# Mutating a minibinder against adenine phosphoribosyltransferase

A phenylalanine sits midway along a strand of adenine phosphoribosyltransferase from Acetivibrio thermocellus, where a 66-residue minibinder meets it with both a strand and a helix. All structures and binding effects here are computed estimates, not measurements.

Target sequence: MDLKAKLREVPDFPKEGINFIDITTVLQDPEALKECIDSMKKKVESFGEFDIIVGAESRGFIFGAPLAYALGKGFVPIRKKGKLPYKTISVEYELEYGTDILEMHIDAIKKGQRVVIVDDLLATGGTTKSNIKLVEQLGGEILGIVYFVELTFLNGREKLKGYNVESIVQY

Starting binder: QNAIAVLLPDADDPNSFRVILANRAGIAVEADITVDDDDGEDLFDQFTRKLLELFELFFGEDFFDQ

A model of the two together, with the target as the first chain:
Amino acid sequence: MDLKAKLREVPDFPKEGINFIDITTVLQDPEALKECIDSMKKKVESFGEFDIIVGAESRGFIFGAPLAYALGKGFVPIRKKGKLPYKTISVEYELEYGTDILEMHIDAIKKGQRVVIVDDLLATGGTTKSNIKLVEQLGGEILGIVYFVELTFLNGREKLKGYNVESIVQY
Amino acid sequence: QNAIAVLLPDADDPNSFRVILANRAGIAVEADITVDDDDGEDLFDQFTRKLLELFELFFGEDFFDQ
Repeated sequence: MDLKAKLREVPDFPKEGINFIDITTVLQDPEALKECIDSMKKKVESFGEFDIIVGAESRGFIFGAPLAYALGKGFVPIRKKGKLPYKTISVEYELEYGTDILEMHIDAIKKGQRVVIVDDLLATGGTTKSNIKLVEQLGGEILGIVYFVELTFLNGREKLKGYNVESIVQY
Repeated sequence: QNAIAVLLPDADDPNSFRVILANRAGIAVEADITVDDDDGEDLFDQFTRKLLELFELFFGEDFFDQ
């Protein structure tokens, strides 16, 4: 199946020169969604043996939880500040227009566990560095990072040198 | 094509949409668009207008003429 062809692309919307991409057409199609998760599973398996899936806030959960189920692994969410009850660790990161705080439960990852991080989109890689920092603060080892969509012209992979990085659909 | 907009679902608010706006110069912005059912404006038109406003705000009208 050509998953890229299943994405809704609307050229010159809302204005000439813009290519509008909508990923929900894959999510709503049971065959496309299955192919997406199966493809991500194959990428993760190529990283080697690992212990746990970490899903990035919040759209990474859409892919991370089904992927964890398919791989027989547990799933741990990263959330924005205030969304997780109980004790957490946190990292602050800068956005182009402000800052945000991401949290994980303090007991979510044990030292030495091998972790795969899952998210929906790789853009500049900035948010991914914050996700990595949270996992590593708990003593987790990042085995790899998998995305559904990568905007390759933003070169986000360059910020992630030293990690296995894979994506299913590239622009 | 000089730019990409990527629509991403928002799990926390059904009337909000996360969009990634990116251009070929390597500038990327993540922003939210919220639409209002009570506004009387067609929701698609409201979304379209707000999306264009974000492009103009972050990249400027002249950027697309380059």

That phenylalanine is target Phe20. Target residues are always labelled as such, and all others belong to the binder. Each trial mutates the reference, meaning the best design so far, and is compared with it.

## Trial 1

What does Ala5Tyr/Asn23Ala/Phe44Met/Phe64Thr do to the starting design?

Prediction: The set is predicted to be deleterious and is dropped. In the reference, Ala5 lies in the first strand against target Phe20, while Phe44 and Phe64 cover target Phe13 and Ile18. The variant cannot be placed reliably. Tyrosine may crowd the paired strands, though losing the phenylalanines could also matter.

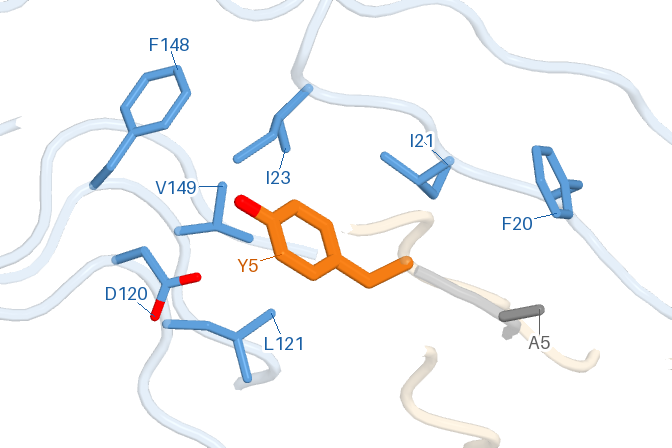
Ala5Tyr laid onto the earlier pose near target Phe20, Ile21 and Ile23, with the old side chain gray, the new one orange and target residues blue. Each close-up shows one of several predicted models, with close polar atoms joined by dashes; a bond that most other predictions lack is treated as absent in the text.

## Trial 2

How does Asn2Tyr/Phe44Ile/Leu51Ile/Phe58Leu fare?

Prediction: Predicted affinity is lower, so the reference stays. Along the helix, Phe44 originally meets target Phe13, Leu51 meets target Pro14 and Phe20, and Phe58 meets target Tyr97. Their replacements are still hydrophobic, yet no dependable pose emerges. Shape may matter on this face, although Tyr2 could share the blame.

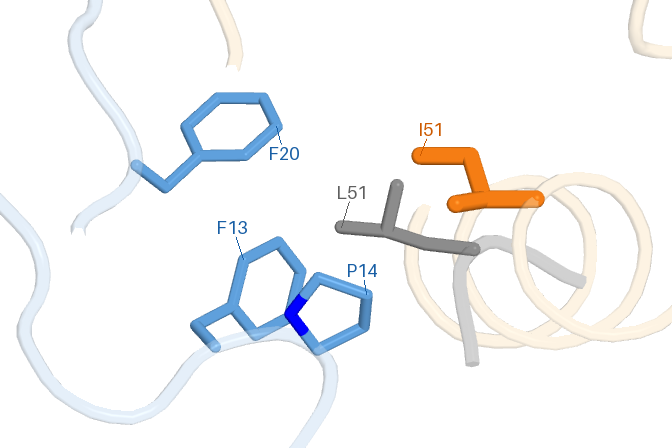
Leu51Ile beside target Phe13, Pro14 and Phe20.

## Trial 3

What follows from Gln1Glu/Ala3Met/Arg24His/Phe47Ile?

Prediction: This combination is predicted to be neutral and is not kept. Met3 preserves the backbone hydrogen bonds to target Gly17 and Asn19, and His24 settles against target Phe153. Meanwhile, position 1 leaves target Asn19, Asn2 loses its bond to target Gly17, and position 47 releases target Phe20. Gains and losses may cancel.

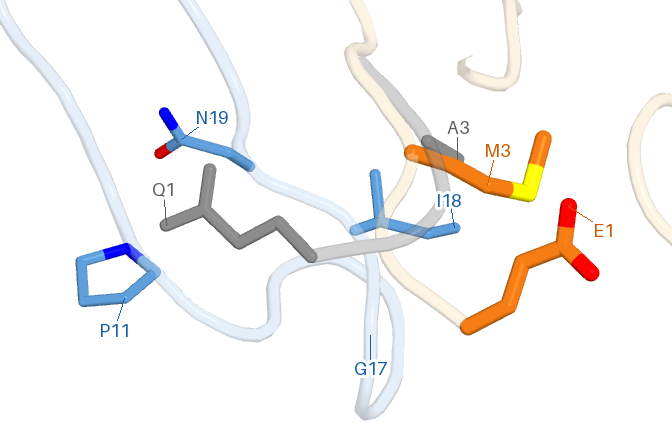
Ala3Met and Gln1Glu with target Pro11, Gly17, Ile18 and Asn19.

## Trial 4

What is the effect of Gln1Phe alone?

Prediction: It is predicted to be beneficial and enters the reference. The N-terminal glutamine rests against target Asn19, and phenylalanine keeps that contact while reaching target Phe153. A broad nonpolar ring probably buries more surface than the polar amide. Contacts also shift in the loop after the first strand, so the gain may not be entirely local.

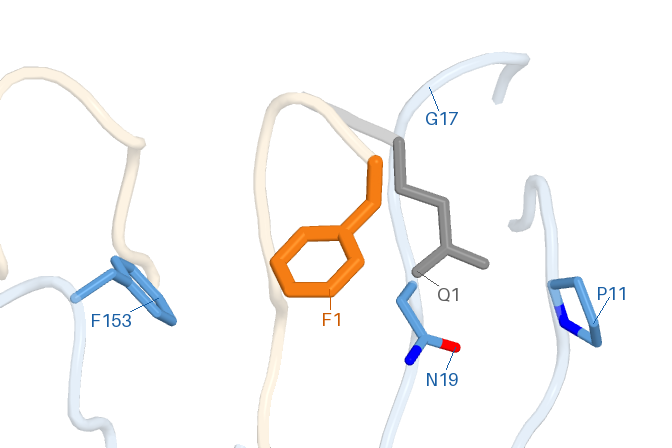
Gln1Phe among target Pro11, Gly17, Asn19 and Phe153.

## Trial 5

How does the design respond to Ile4Met?

Prediction: Predicted affinity is about the same, and Ile4 stays. Both side chains reach from the first strand to target Asn19, Ile21, Phe153 and Tyr171, although methionine gives up target Leu151. This largely hydrophobic patch seems to accept either a branched or a flexible nonpolar chain.

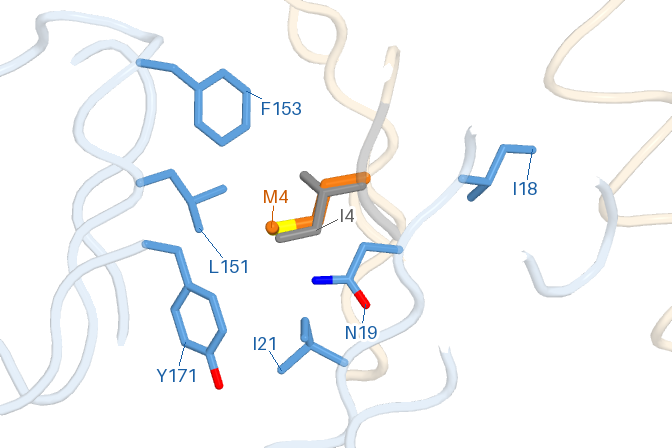
Ile4Met with target Ile21, Leu151, Phe153 and Tyr171.

## Trial 6

What happens with Ala3Gly/Leu52Phe/Phe63Ile/Gln66Thr?

Prediction: The variant has lower predicted affinity and is set aside. Gly3 retains the strand's hydrogen bonds, but glycine's flexibility may make pairing more costly. On the helix, Phe52 keeps target Lys15 and loses target Pro14. A salt bridge appears between Glu56 and target Lys15, while that between Asp10 and target Arg59 disappears. Positions 63 and 66 make no lasting contact in either design.

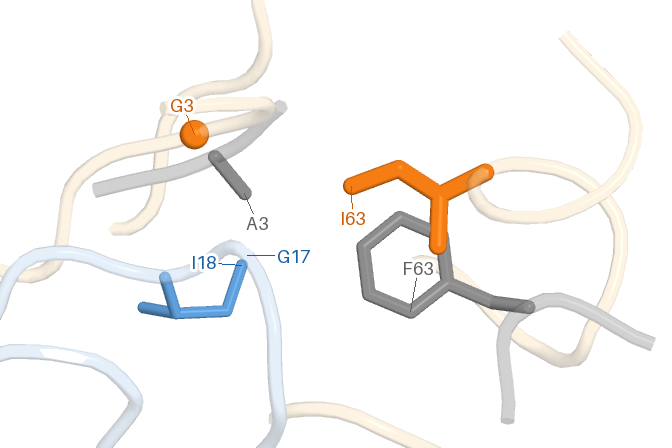
Ala3Gly and Phe63Ile near target Gly17 and Ile18.

## Trial 7

What does Leu51Val do by itself?

Prediction: This mutation is predicted to be deleterious, so Leu51 remains. Leucine extends from the helix to target Pro14 and Phe20, whereas the shorter valine reaches only the proline. Lost packing is a plausible cause here, and valine's weaker preference for helices may add to it.

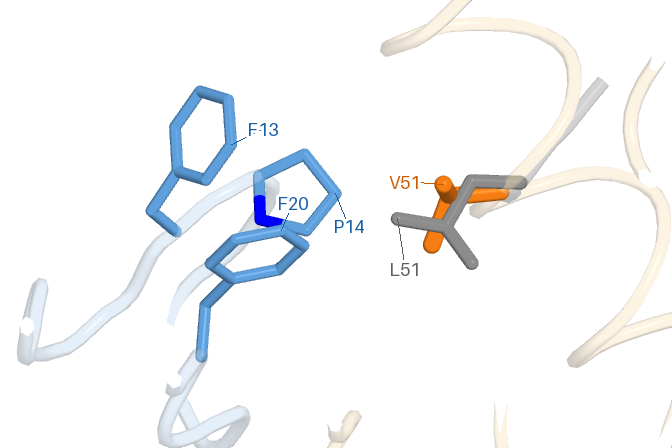
Leu51Val facing target Phe13, Pro14 and Phe20.

## Trial 8

How does Arg24Tyr/Ile27Arg/Thr48Ala/Phe64Leu compare with the reference?

Prediction: Predicted affinity is higher, and all four mutations carry forward. Tyr24 lies against target Phe153, which arginine only grazed. In the third strand, Arg27 forms a salt bridge with target Glu96 and a hydrogen bond to target Tyr97, neither possible for an isoleucine side chain. Ala48 sits against target Phe13, and Leu64 adds target Gly17 to its neighbours. The chemistry looks better matched, but no mutation can be credited separately.

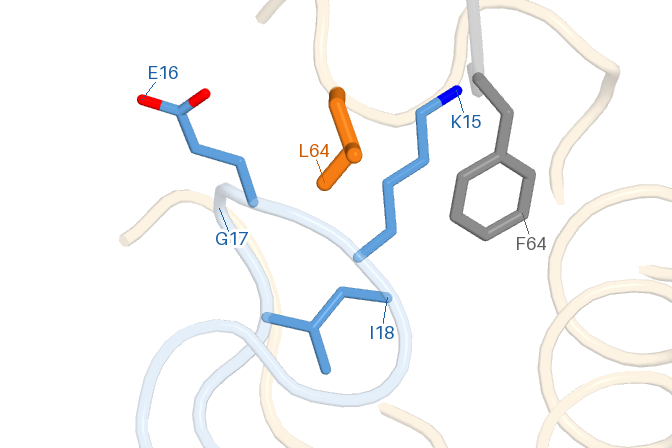
Phe64Leu near target Lys15, Gly17 and Ile18, with the old binder laid onto the new pose.

## Trial 9

What comes of Leu7Met/Ala28Ile/Phe55Trp/Phe63Trp?

Prediction: Together they are predicted to be deleterious, and none is retained. Met7 and Trp55 preserve their predecessors' contacts. In the third strand, Ile28 meets target Thr124 instead of target Leu154, and near the C-terminus Trp63 loses target Ile18. Pro9 also parts from target Arg59 and Ile62. The added bulk may keep the binder from seating closely.

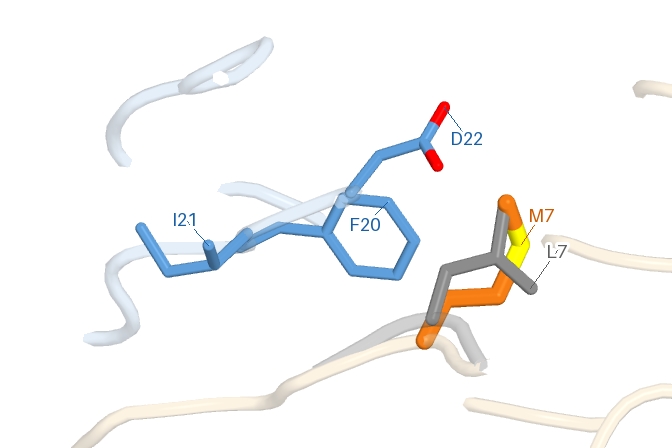
Leu7Met alongside target Phe20, Ile21 and Asp22.

## Trial 10

What is expected of Ile4Met/Ala11Asp/Ile20Leu/Phe44His?

Prediction: The set is predicted to be beneficial and becomes the reference. In the loop, Asp11 gains a hydrogen bond to target Ser58, although neighbouring Asp10 loses its salt bridge to target Arg59. Met4 occupies the same hydrophobic patch, Leu20 stays with target Leu121, and His44 with target Phe13. Since Ile4Met alone looks neutral in trial 5, the gain probably involves the other mutations.

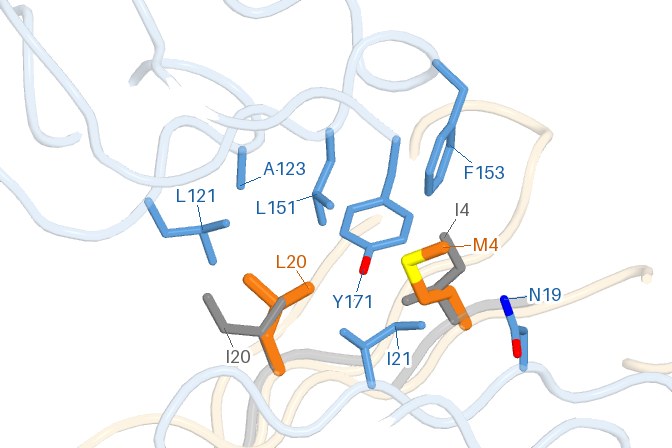
Ile4Met and Ile20Leu with target Ile21, Leu121, Leu151, Phe153 and Tyr171.

## Trial 11

Where does Leu7Lys/Leu8Ser/Arg27Gln/Leu51Phe lead?

Prediction: Predicted affinity is far lower, and the variant is discarded. In the reference, Leu7 and Leu51 both touch target Phe20, Leu8 lies against target Ile23 and Arg59, and Arg27 pairs with target Glu96. The variant has no trustworthy pose, so any explanation is tentative. It swaps nonpolar contacts for polar side chains, removes the salt bridge's positive charge and enlarges position 51.

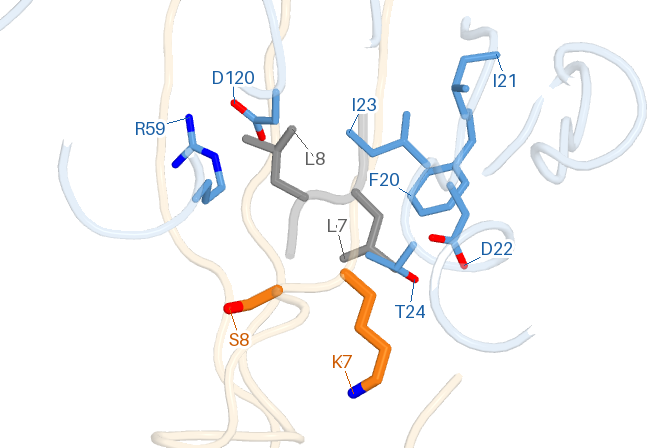
Leu7Lys and Leu8Ser laid onto the earlier pose beside target Phe20, Asp22, Ile23 and Arg59.

## Trial 12

How does Phe1Trp/Leu7Ile/Leu20Arg/Phe58Tyr perform?

Prediction: It is predicted to be strongly deleterious, leaving the reference unchanged. Trp1 and Tyr58 keep the earlier contacts, but Ile7 loses the backbone hydrogen bond to target Ile23. From the second strand, Arg20 brings a charge against nonpolar target Leu121 and Ala123, while Arg18 now lies near the like charge of target Lys80. Shorter strand pairing and poorly placed charge may both contribute.

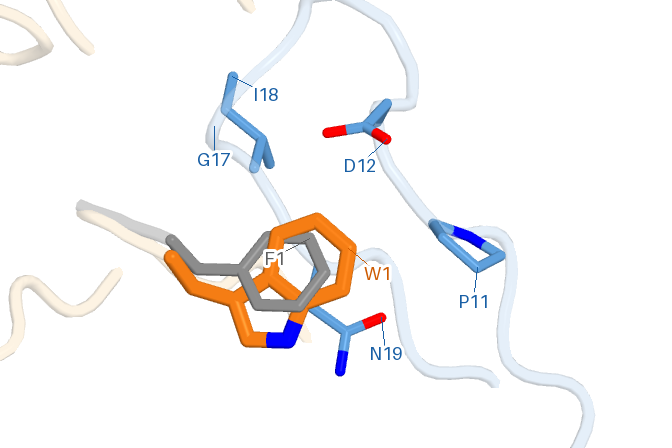
Phe1Trp among target Pro11, Asp12, Gly17, Ile18 and Asn19.

## Trial 13

What results from Ala28Leu/Leu51Met/Phe63Met/Leu64Trp?

Prediction: With much lower predicted affinity, this set is dropped. Leu28 trades target Leu154 for target Thr124, as isoleucine does in trial 9, and Leu20 loses target Leu121. That repetition suggests limited room at position 28. However, Met63 also releases target Ile18, another echo of trial 9. Met51 keeps leucine's partners, and Trp64 touches target Lys15 and Ile18.

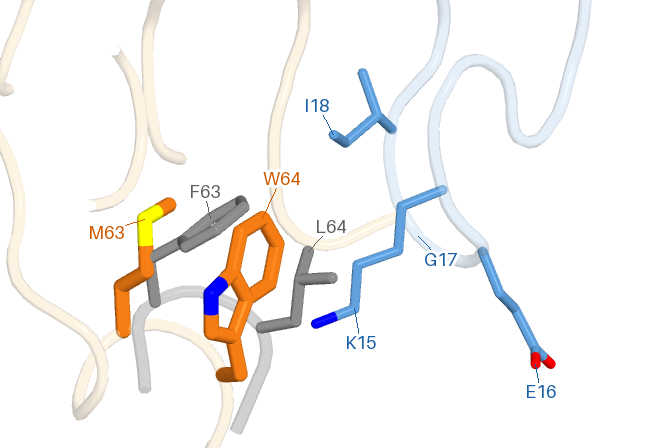
Leu64Trp and Phe63Met near target Lys15, Glu16, Gly17 and Ile18.

## Trial 14

What does Phe1Gln/Met4Gln/Asp11Ala/Ala48Thr do?

Prediction: These mutations are predicted to be strongly deleterious and are not adopted. Gln1 merely brushes target Gly17, giving up the ring's broad contact. Gln4 keeps target Phe153 but loses target Ile21, Leu151 and Tyr171, presumably because an amide suits that patch poorly. Ala11 cannot make the side-chain bond to target Ser58, whereas Thr48 still touches target Phe13.

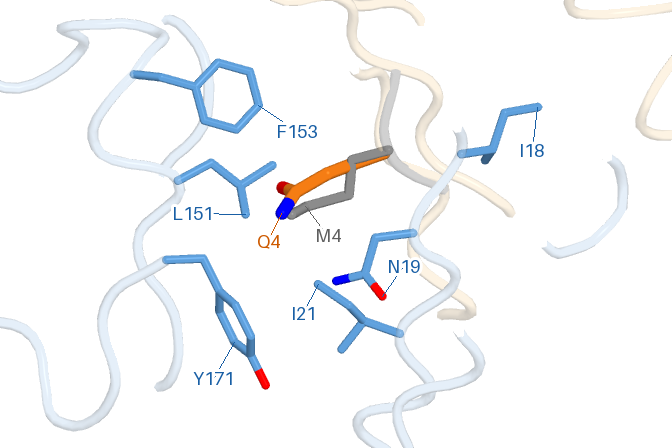
Met4Gln with target Ile21, Leu151, Phe153 and Tyr171.

## Trial 15

How does Asn2Arg/Asn23Leu/Ala25Ser/Gly40Pro turn out?

Prediction: Higher predicted affinity makes this the reference. Arg2 keeps the backbone bond to target Gly17, and Leu23, like asparagine, only skims target Phe153 and Leu154. Loop positions 25 and 40 have no persistent partner before or after. The contacts do not explain the gain, which might arise within the binder's own fold.

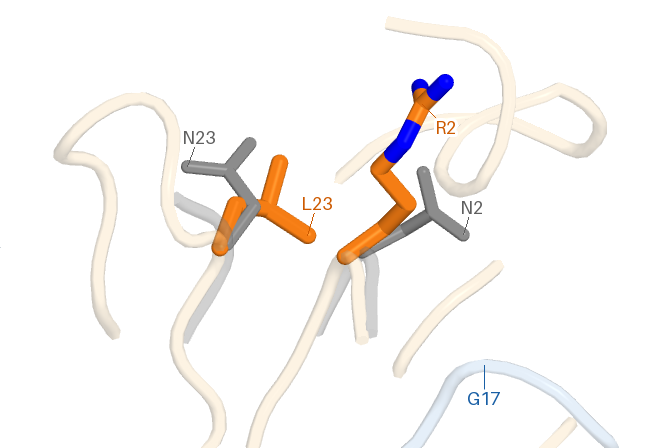
Asn2Arg and Asn23Leu with target Gly17.

## Trial 16

What is the effect of Asp37Pro?

Prediction: It is predicted to be neutral, and Asp37 stays. Neither residue engages the target steadily from this loop, which probably explains the tolerance. A hydrogen bond from Arg27 to target Tyr97 reappears without evident benefit.

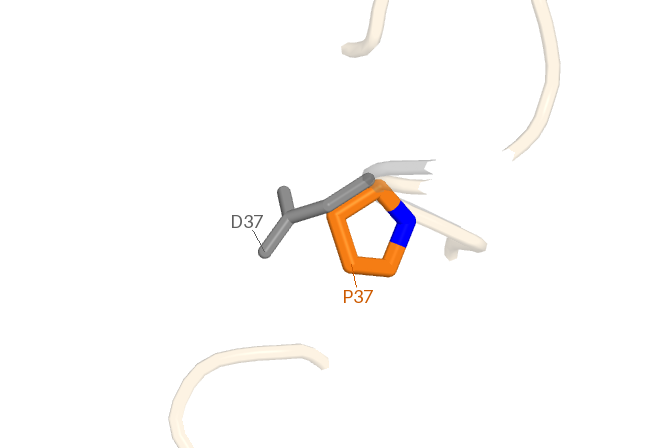
Asp37Pro, with no target residue close enough to be drawn.

## Trial 17

What happens with Leu7Met/Leu20His/Gly26Glu/Leu52Pro?

Prediction: Predicted affinity is far lower, so the reference stands. Met7 and His20 keep the old partners, Glu26 remains at the margin, and Pro52 meets target Pro14 instead of target Lys15. Elsewhere, Met4 loses target Leu151 and Ala22 loses target Leu154. Proline lacks a backbone amide hydrogen and may disrupt the helix, though its effect is not isolated.

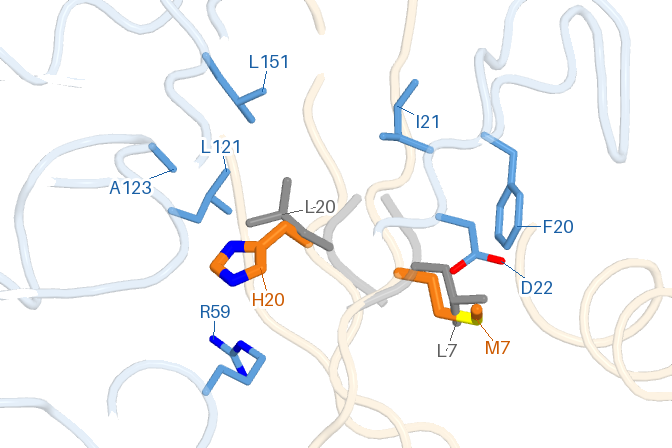
Leu7Met and Leu20His with target Phe20, Asp22, Arg59 and Leu121.

## The resulting design

The best design comes from trial 15 and carries the mutations of trials 4, 8, 10 and 15. Its modelled interface is confident, and its predicted affinity is far higher than the starting binder's.

Final sequence: FRAMAVLLPDDDDPNSFRVLLALYSGRAVEADITVDDDDPEDLHDQFARKLLELFELFFGEDFLDQ

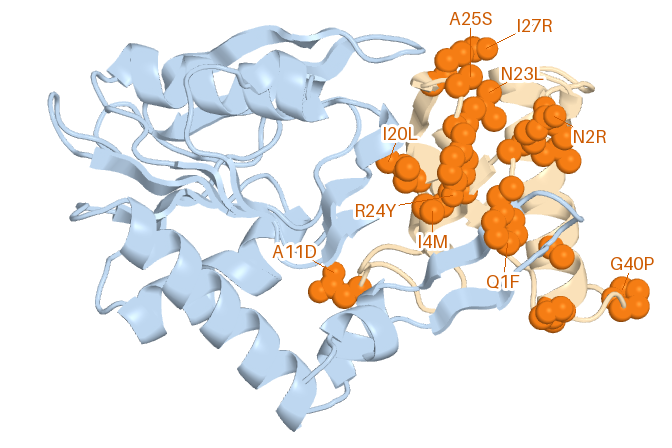
The final complex, with the target pale blue, the binder pale orange and side chains that differ from the start as orange spheres.

## What this target wants

The predictions favor backbone pairing from binder positions 2, 3, 5 and 7 to target Gly17, Asn19, Ile21 and Ile23, surrounded by nonpolar side chains. Ala5, Leu7, Phe47 and Leu51 enclose target Phe20, isoleucine or methionine at position 4 meets target Phe153 and Tyr171, and an aliphatic residue at 20 covers target Leu121. The clearest preferences, each from a single mutation, are phenylalanine over glutamine at 1 and leucine over valine at 51.

The favored design also pairs Arg27 with target Glu96 and Glu30 with target Arg59, sets Tyr24 against target Phe153, and keeps a small Ala28 beside target Leu154.

On the less direct evidence of combined mutations, the predictions favor avoiding bulk at 5 and 28, glycine at 3, proline at 52, and polar or charged side chains at 4, 7, 8 and 20.